# Antibody Fv substitutions against a DUF3572 family protein

The target is a DUF3572 family protein from Rhodobacterales.

Target sequence: MKKEIAQEKAIAALVWLSSDDALTGQFLGASGLSVEDMRAAIAKGDHGFLSAVVEFISQDDAWVVEAAGAIGLTPDEFVTLRQVMLGRSATHWT

Starting Fv, numbered sequentially along each chain: VH: EVQLQQPGPVLVKPGASVRMSCKASGYTFTSHAMNWVKQSHGKSLEWIGIIYPSNGNTKYNQKFKGKATLTVDTSSSTAYMELNSLTSEDSAVYYCTRTISNILGLAGMGYWGQGTSVTVSS VL: DVVLTQTPLSLPVNIGDQASISCKSTKSVVDSDGLNNLDWYLQKPGQSPQLLIYLAKIRFSGVPDRFSGSGSGTDFTLKISRVEAEDLGVYYCFQSLSTPTFGSGTKLEIK

A model of the two together, with the target as the first chain:
Amino acid sequence: MKKEIAQEKAIAALVWLSSDDALTGQFLGASGLSVEDMRAAIAKGDHGFLSAVVEFISQDDAWVVEAAGAIGLTPDEFVTLRQVMLGRSATHWT
Amino acid sequence: EVQLQQPGPVLVKPGASVRMSCKASGYTFTSHAMNWVKQSHGKSLEWIGIIYPSNGNTKYNQKFKGKATLTVDTSSSTAYMELNSLTSEDSAVYYCTRTISNILGLAGMGYWGQGTSVTVSS
Amino acid sequence: DVVLTQTPLSLPVNIGDQASISCKSTKSVVDSDGLNNLDWYLQKPGQSPQLLIYLAKIRFSGVPDRFSGSGSGTDFTLKISRVEAEDLGVYYCFQSLSTPTFGSGTKLEIK
């Protein structure tokens, strides 16, 4: 999965999250972020914000299944999405 | 599954009023605003206005102020639009529609009713 | 009001062709958050409009990846990489930064 595709899918995952008031509230409460931050992340393609969204969804297998379906991925492809978002952060850049 | 159900065609006389419904299901009705759109002659699309079911607040396209009135009944998850003082210019298909997410403003109207065809007889 | 001018008004194609539809706005549709408030809708014969692309380039759930949106500010394009029979109908662009307005439509028809 290319970085550009991963960014597109992460934005779509953010929109899926934002369509559910309860999930939105839980994400914003846990992260300390705002709706304005969500809109700005879409506009800028903010990698850190989008990674936080993918990590949040990945906490629950049912959320992964629903989000993946909504954004046109299999659950395995959603795991790949998570790895691409993390791999750039986790590739031992100290 | 989000669904917006609108009634079938109506025939009305000039000068009368008509009130049409949009029954929502598959989501929490008070959590999302409802938009209304006019389609004249199968081509022109015009945004009429928006209503927020949580508090009943409305905004209208200036062109439709005084013509259209938007209301809701939260107990039945139903939005309504009334058109008054009908003329042949009001003959159109009228849609209710909802955005996919509240954070998008009016962008991304992902859910549409089937439309109500209004014919104002001459 | 913001006027959206679509070109062409009619677009005859063969199945499998690439199609491209332009939408030009009289004012920028970019908001203070940097979002392009421009959507694309398809209305198939006898049906309600259906959302294809929102915020210039994001595909709605279930929309095939042969549909793509691009552009910013005042100039936007919808592309269909390989037209299928189910893609026939009228395409509308729509802006929502100010009083929402629709483009005049582009009819995609098979030769």

All structures and binding changes described here come from computational prediction, not from experiment.

Mutant 1. VH A33->G + VH T99->S + VH S101->N is strongly disfavored by the calculation. In the parent, here the starting design, VH S101 in CDR-H3 packs against target S18 and hydrogen bonds to it, while the other two positions make no consistent contact. The mutant cannot be placed reliably on the target, and no one substitution can be blamed.

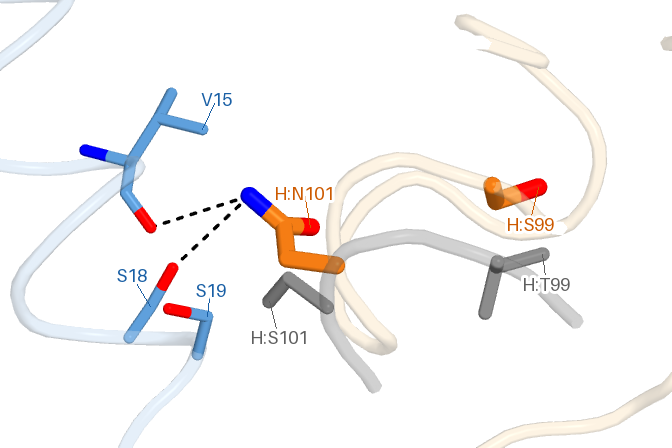
VH S101->N and VH T99->S near target V15, S18 and S19, with old side chains gray, new ones orange and target residues blue. These views use one predicted model apiece and draw its polar contacts as dashes; the text counts only contacts that most of the models share.

Mutant 2. VH S101->K is predicted to impair binding severely. Again the model finds no convincing arrangement of the complex. Serine lies close against the helix bearing target S18, where a long, charged lysine probably has too little room.

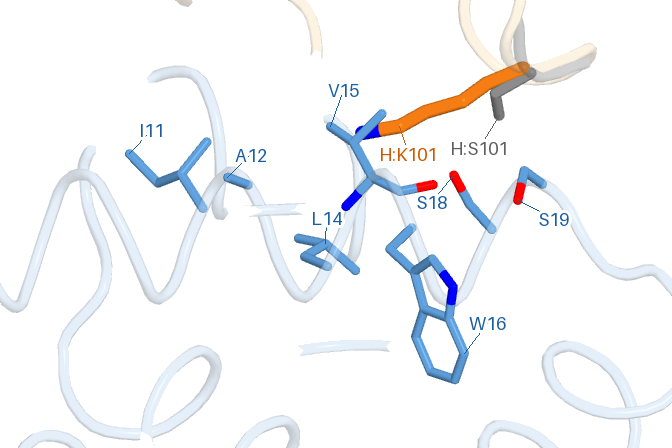
VH S101->K, laid onto the parent's pose, near target V15, S18 and S19.

Mutant 3. For VL D33->L, the predicted effect is strongly negative. This CDR-L1 aspartate packs against target R39 and forms a salt bridge with it. Leucine, which can neither pair with the charge nor accept a hydrogen bond, makes no lasting contact. VH S101 also stops packing against target S18.

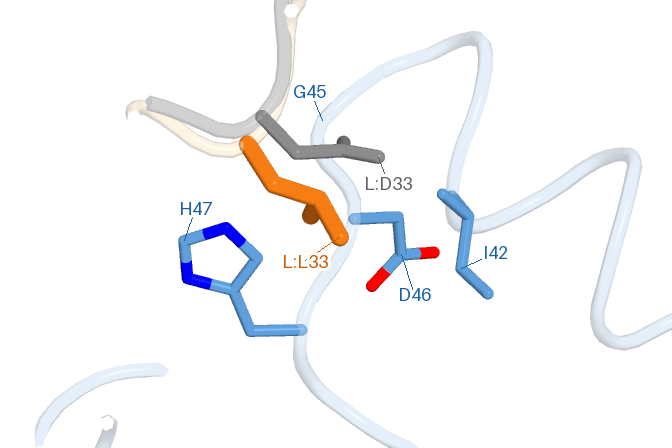
VL D33->L, with the parent laid onto the new pose, near target I42, G45, D46 and H47.

Mutant 4. The calculation heavily disfavors VL D33->W. Tryptophan fails to engage target R39, and the Fv shifts. VH I103 trades target V35 for M38, VH S101 loses its packing on target S18, and the salt bridge from VL D31 to target R39 breaks. A bulky ring seems to disturb the polar contacts around the arginine.

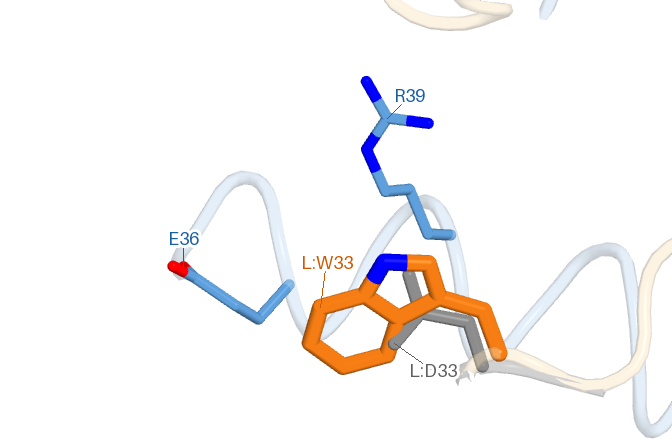
VL D33->W with target E36 and R39.

Mutant 5. VH L104->D is predicted to impair binding. The CDR-H3 leucine only grazes target R39, whereas the aspartate hydrogen bonds to it through the main chain, with no salt bridge. The pose moves: VH L106 reaches target V15, but VH I103 loses its own backbone bond to target R39 and VH S101 its packing on target S18. An acid near the arginine is apparently not enough.

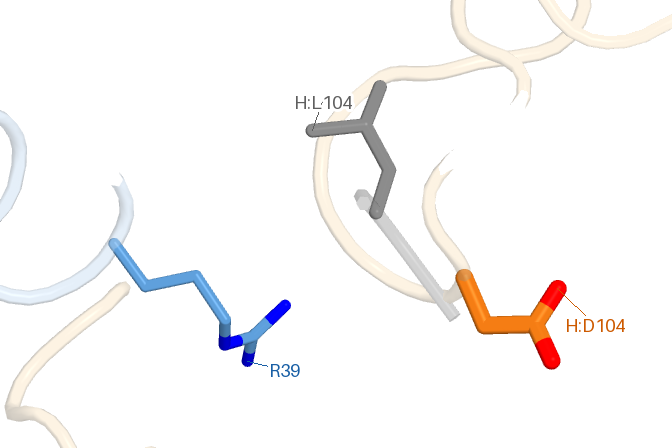
VH L104->D with target R39.

Mutant 6. VH S101->P + VH L104->F + VL Y54->S has a large negative predicted effect. It removes the hydroxyl that bonds to target S18, enlarges a residue beside target R39, and deletes the framework ring that rests on target V15. No reliable pose results, and the individual effects cannot be separated.

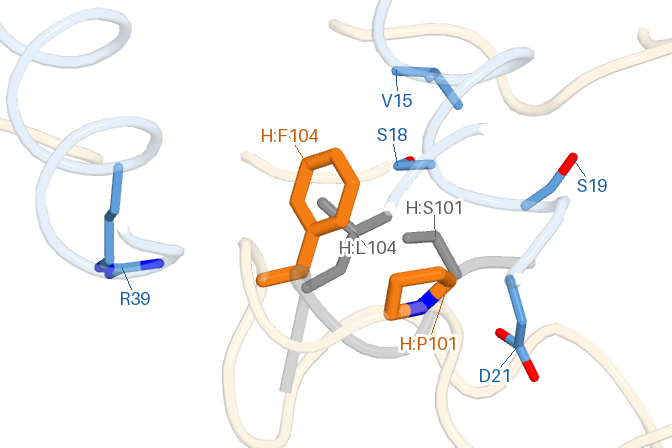
VH S101->P and VH L104->F with target V15, S18, S19, D21 and R39.

Mutant 7. VL S61->Y leaves predicted binding about unchanged. The CDR-L2 serine hydrogen bonds to the backbone of target A70, while tyrosine instead packs against target A70 and I71. The exchange appears roughly even, and the parent is kept.

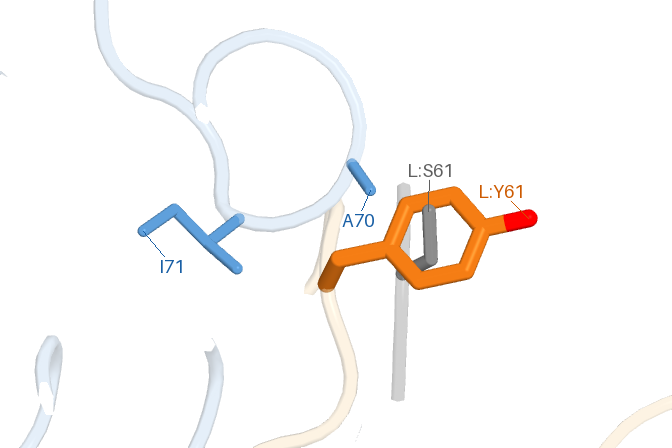
VL S61->Y with target A70 and I71.

Mutant 8. VH I100->L is predicted to improve binding. Both side chains pack from CDR-H3 against target V15, so the contact stays hydrophobic. The additions are in CDR-L2, where VL R59 now lies against target E8 and VL S61 against target I71. Leucine's different branching may let the Fv settle a little differently. This mutant becomes the parent.

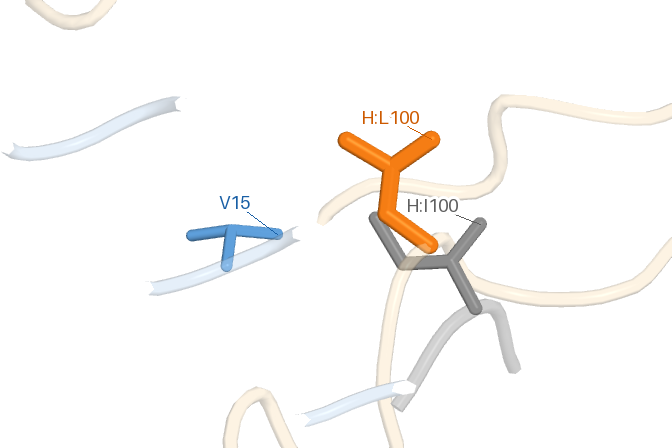
VH I100->L with target V15.

Mutant 9. The predicted effect of VH L100->E is negative. Glutamate leaves target V15 and only brushes target S19. Nearby hydrogen bonds go too: VH S31 to target D21, VH H32 to the target S19 backbone, and VH S101 to the target S18 backbone. A carboxylate is a poor partner for valine, and the hydrophobic contact probably helps hold these neighbors in place.

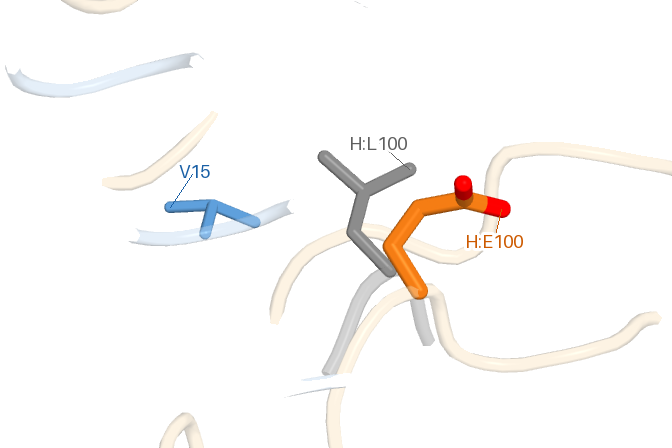
VH L100->E with target V15.

Mutant 10. VH S54->K + VL D33->S is favored by the calculation. In CDR-H2, where serine had no consistent partner, lysine brings a positive charge just within reach of target D21. VL S33 still packs against target R39 and replaces the salt bridge with a hydrogen bond, so a small, neutral polar group can serve here. Either substitution could account for the gain, and both pass into the new parent.

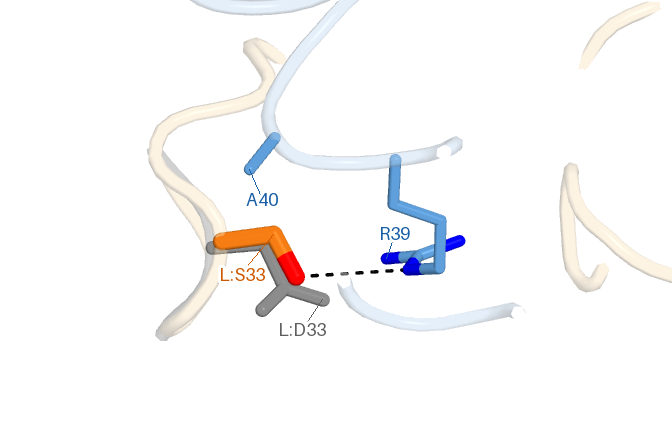
VL D33->S with target R39 and A40.

Mutant 11. VH H32->Y + VL S33->D is predicted to weaken binding sharply. Like histidine, the CDR-H1 tyrosine packs against target S19 and hydrogen bonds to its backbone. The aspartate restores the salt bridge to target R39, while VL R59 loses its packing on target E8. These modest changes do not readily explain so large a drop.

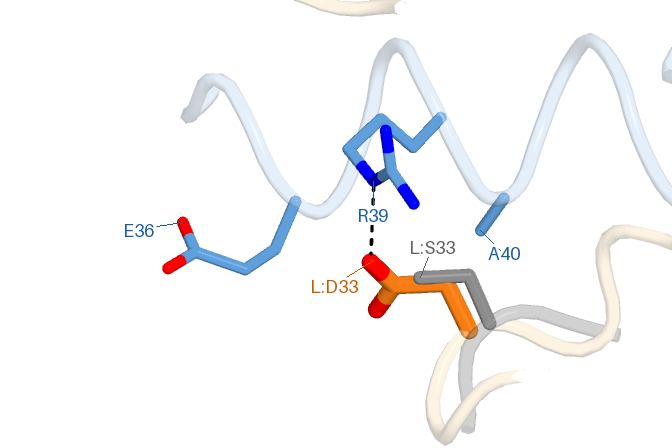
VL S33->D with target E36, R39 and A40.

Mutant 12. VL L55->E is strongly disfavored by the calculation. The CDR-L2 leucine makes only glancing contact with target I42, and glutamate has no regular partner. Further along the loop, VL R59 comes off target E8 and VL S61 loses its bond to the target G72 backbone. A charge beside this nonpolar surface may unsettle the loop.

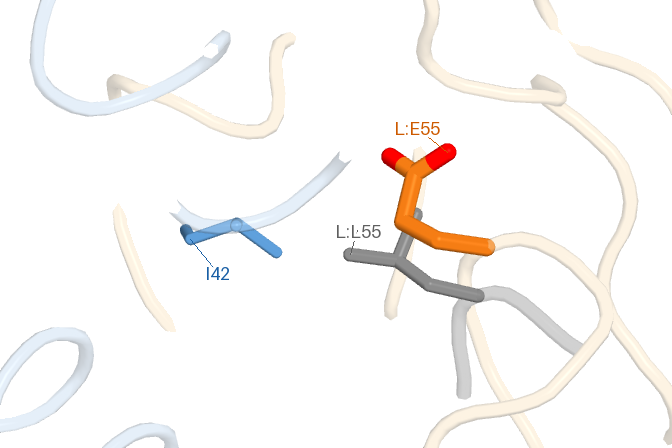
VL L55->E with target I42.

Mutant 13. With VL D31->S, the predicted effect is large and negative. The salt bridge from CDR-L1 to target R39 disappears, serine supplies nothing in its place, and the Fv repositions. VH T28 picks up target D21, but VH H32 leaves target S19 and VH S101 loses its bond to the target S18 backbone. This aspartate seems to anchor the pose in a way the one at VL 33 need not.

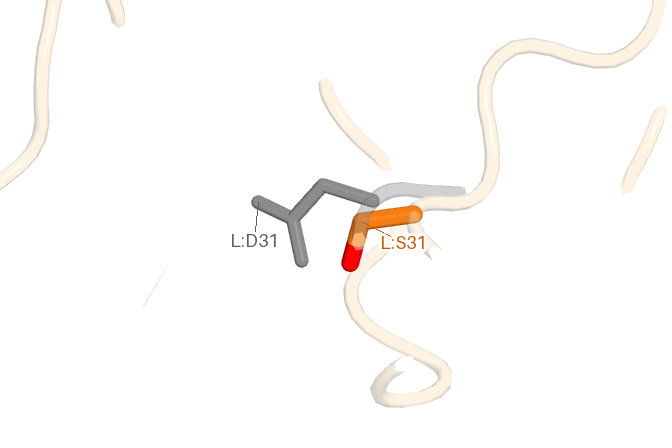
VL D31->S, with the parent laid onto the new pose and no target residue close enough to be drawn.

Mutant 14. VL S33->Y + VL L35->M + VL S61->D is predicted to impair binding greatly. Tyrosine packs against target E36 and R39 but lacks serine's hydrogen bond. Methionine keeps target I42 and A43 and gives up R39. Aspartate retains target I71 and G72 but drops the backbone bond to A70. VH I103 gains packing on target R39, while VH S101 loses it on S18. Weaker CDR-L1 contact with the arginine is a plausible cause, though no substitution is isolated.

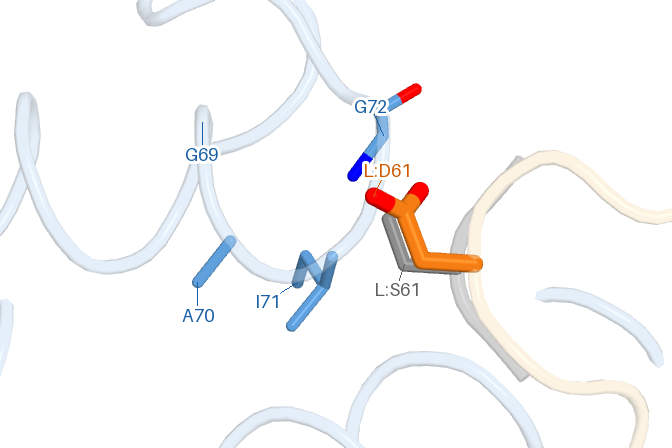
VL S61->D with target G69, A70, I71 and G72.

Mutant 15. The predicted effect of VL S61->N is neutral. Asparagine reproduces serine's hydrogen bonds to the backbone of target A70 and G72, along with its packing on target I71. The parent stays.

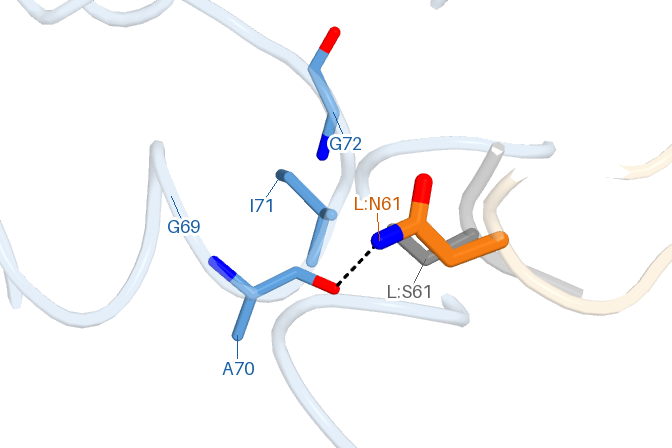
VL S61->N with target G69, A70, I71 and G72.

Mutant 16. The calculation strongly disfavors VH S101->N + VL S33->F + VL Y54->E. The substitutions enlarge the serine against target S18 and S19, remove the hydroxyl bonded to target R39, and put a charge where tyrosine met target V15. Any of these could contribute, and the predicted complex is too uncertain to read contacts from.

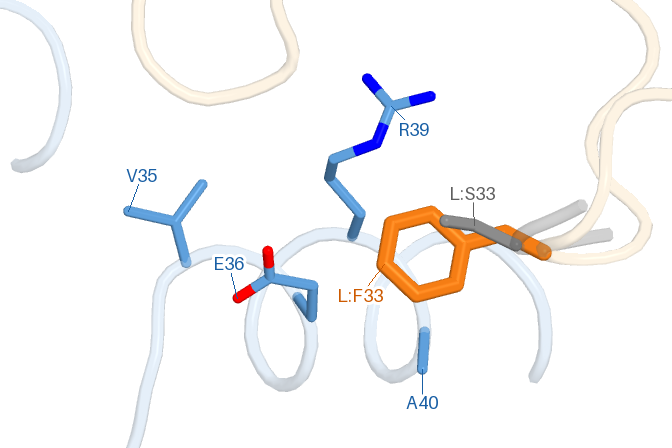
VL S33->F, laid onto the parent's pose, near target V35, E36, R39 and A40.

Mutant 17. VH L100->I + VH G110->D + VL S61->A is predicted to improve binding. Isoleucine keeps the contact with target V15, and VH D110, like the glycine, stays clear of the target. Alanine packs against target I71 without serine's hydrogen bonds. CDR-H3 gains packing, with VH I103 reaching target D21 and T24 and VH L104 reaching target S18. In exchange, VH H32 and VH S101 lose their bonds to the target backbone, and VH S101 its packing on target S18. The gain cannot be assigned to one substitution, and all three are kept.

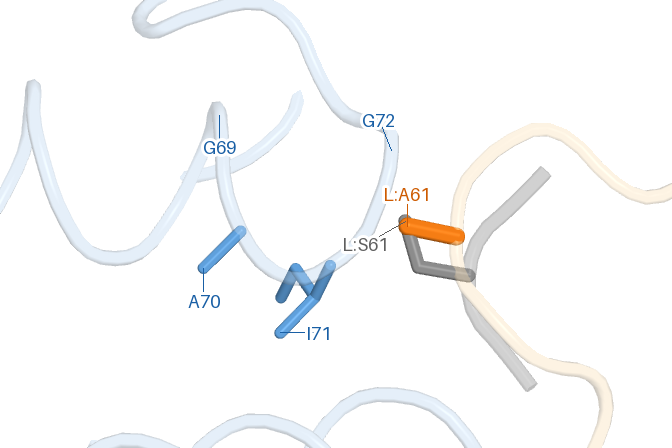
VL S61->A with target G69, A70, I71 and G72.

Mutant 17 is the best design overall, with a confidently modelled interface and far better predicted binding than the start. Its net substitutions are VH S54->K + VH G110->D + VL D33->S + VL S61->A.

Final Fv: VH: EVQLQQPGPVLVKPGASVRMSCKASGYTFTSHAMNWVKQSHGKSLEWIGIIYPKNGNTKYNQKFKGKATLTVDTSSSTAYMELNSLTSEDSAVYYCTRTISNILGLAGMDYWGQGTSVTVSS VL: DVVLTQTPLSLPVNIGDQASISCKSTKSVVDSSGLNNLDWYLQKPGQSPQLLIYLAKIRFAGVPDRFSGSGSGTDFTLKISRVEAEDLGVYYCFQSLSTPTFGSGTKLEIK

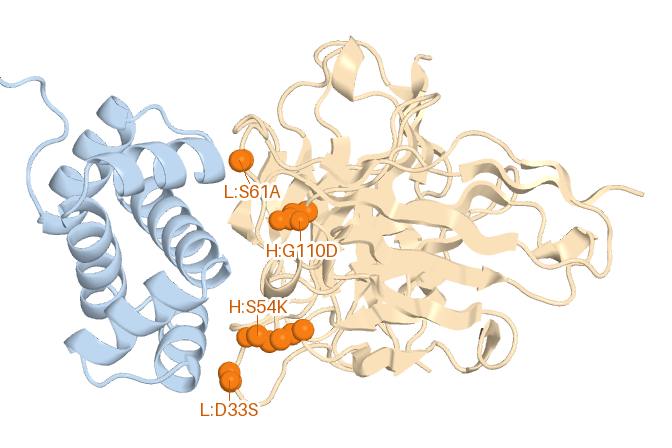
The final complex, with the target pale blue, the binder pale orange and side chains that differ from the start as orange spheres.

The predictions favor a binder that covers the target's helical face with hydrophobic side chains and meets its charges at specific points. Target V15 is covered by isoleucine or leucine at VH 100, together with VH L104, VH L106 and VL Y54. VH I103 spans target S18, D21, T24 and V35, and VH S101 supplies a small hydrogen-bonding side chain at target S18. Target R39 is best served by aspartate at VL 31 and a small polar residue at VL 33, with VL L35 packing against target R39, I42 and A43. In the final model, VH K54 forms a salt bridge with target D21 and VL R59 with target E8, while VL I58 packs against target E8 and I11. VL 61, beside target I71, tolerates varied side chains.

The calculations disfavor acids at VH 100, VH 104 and VL 55, large hydrophobic residues at VL 33, and loss of the VL 31 carboxylate. Every mutant that replaces VH S101 also fares badly, although only lysine is tested there alone.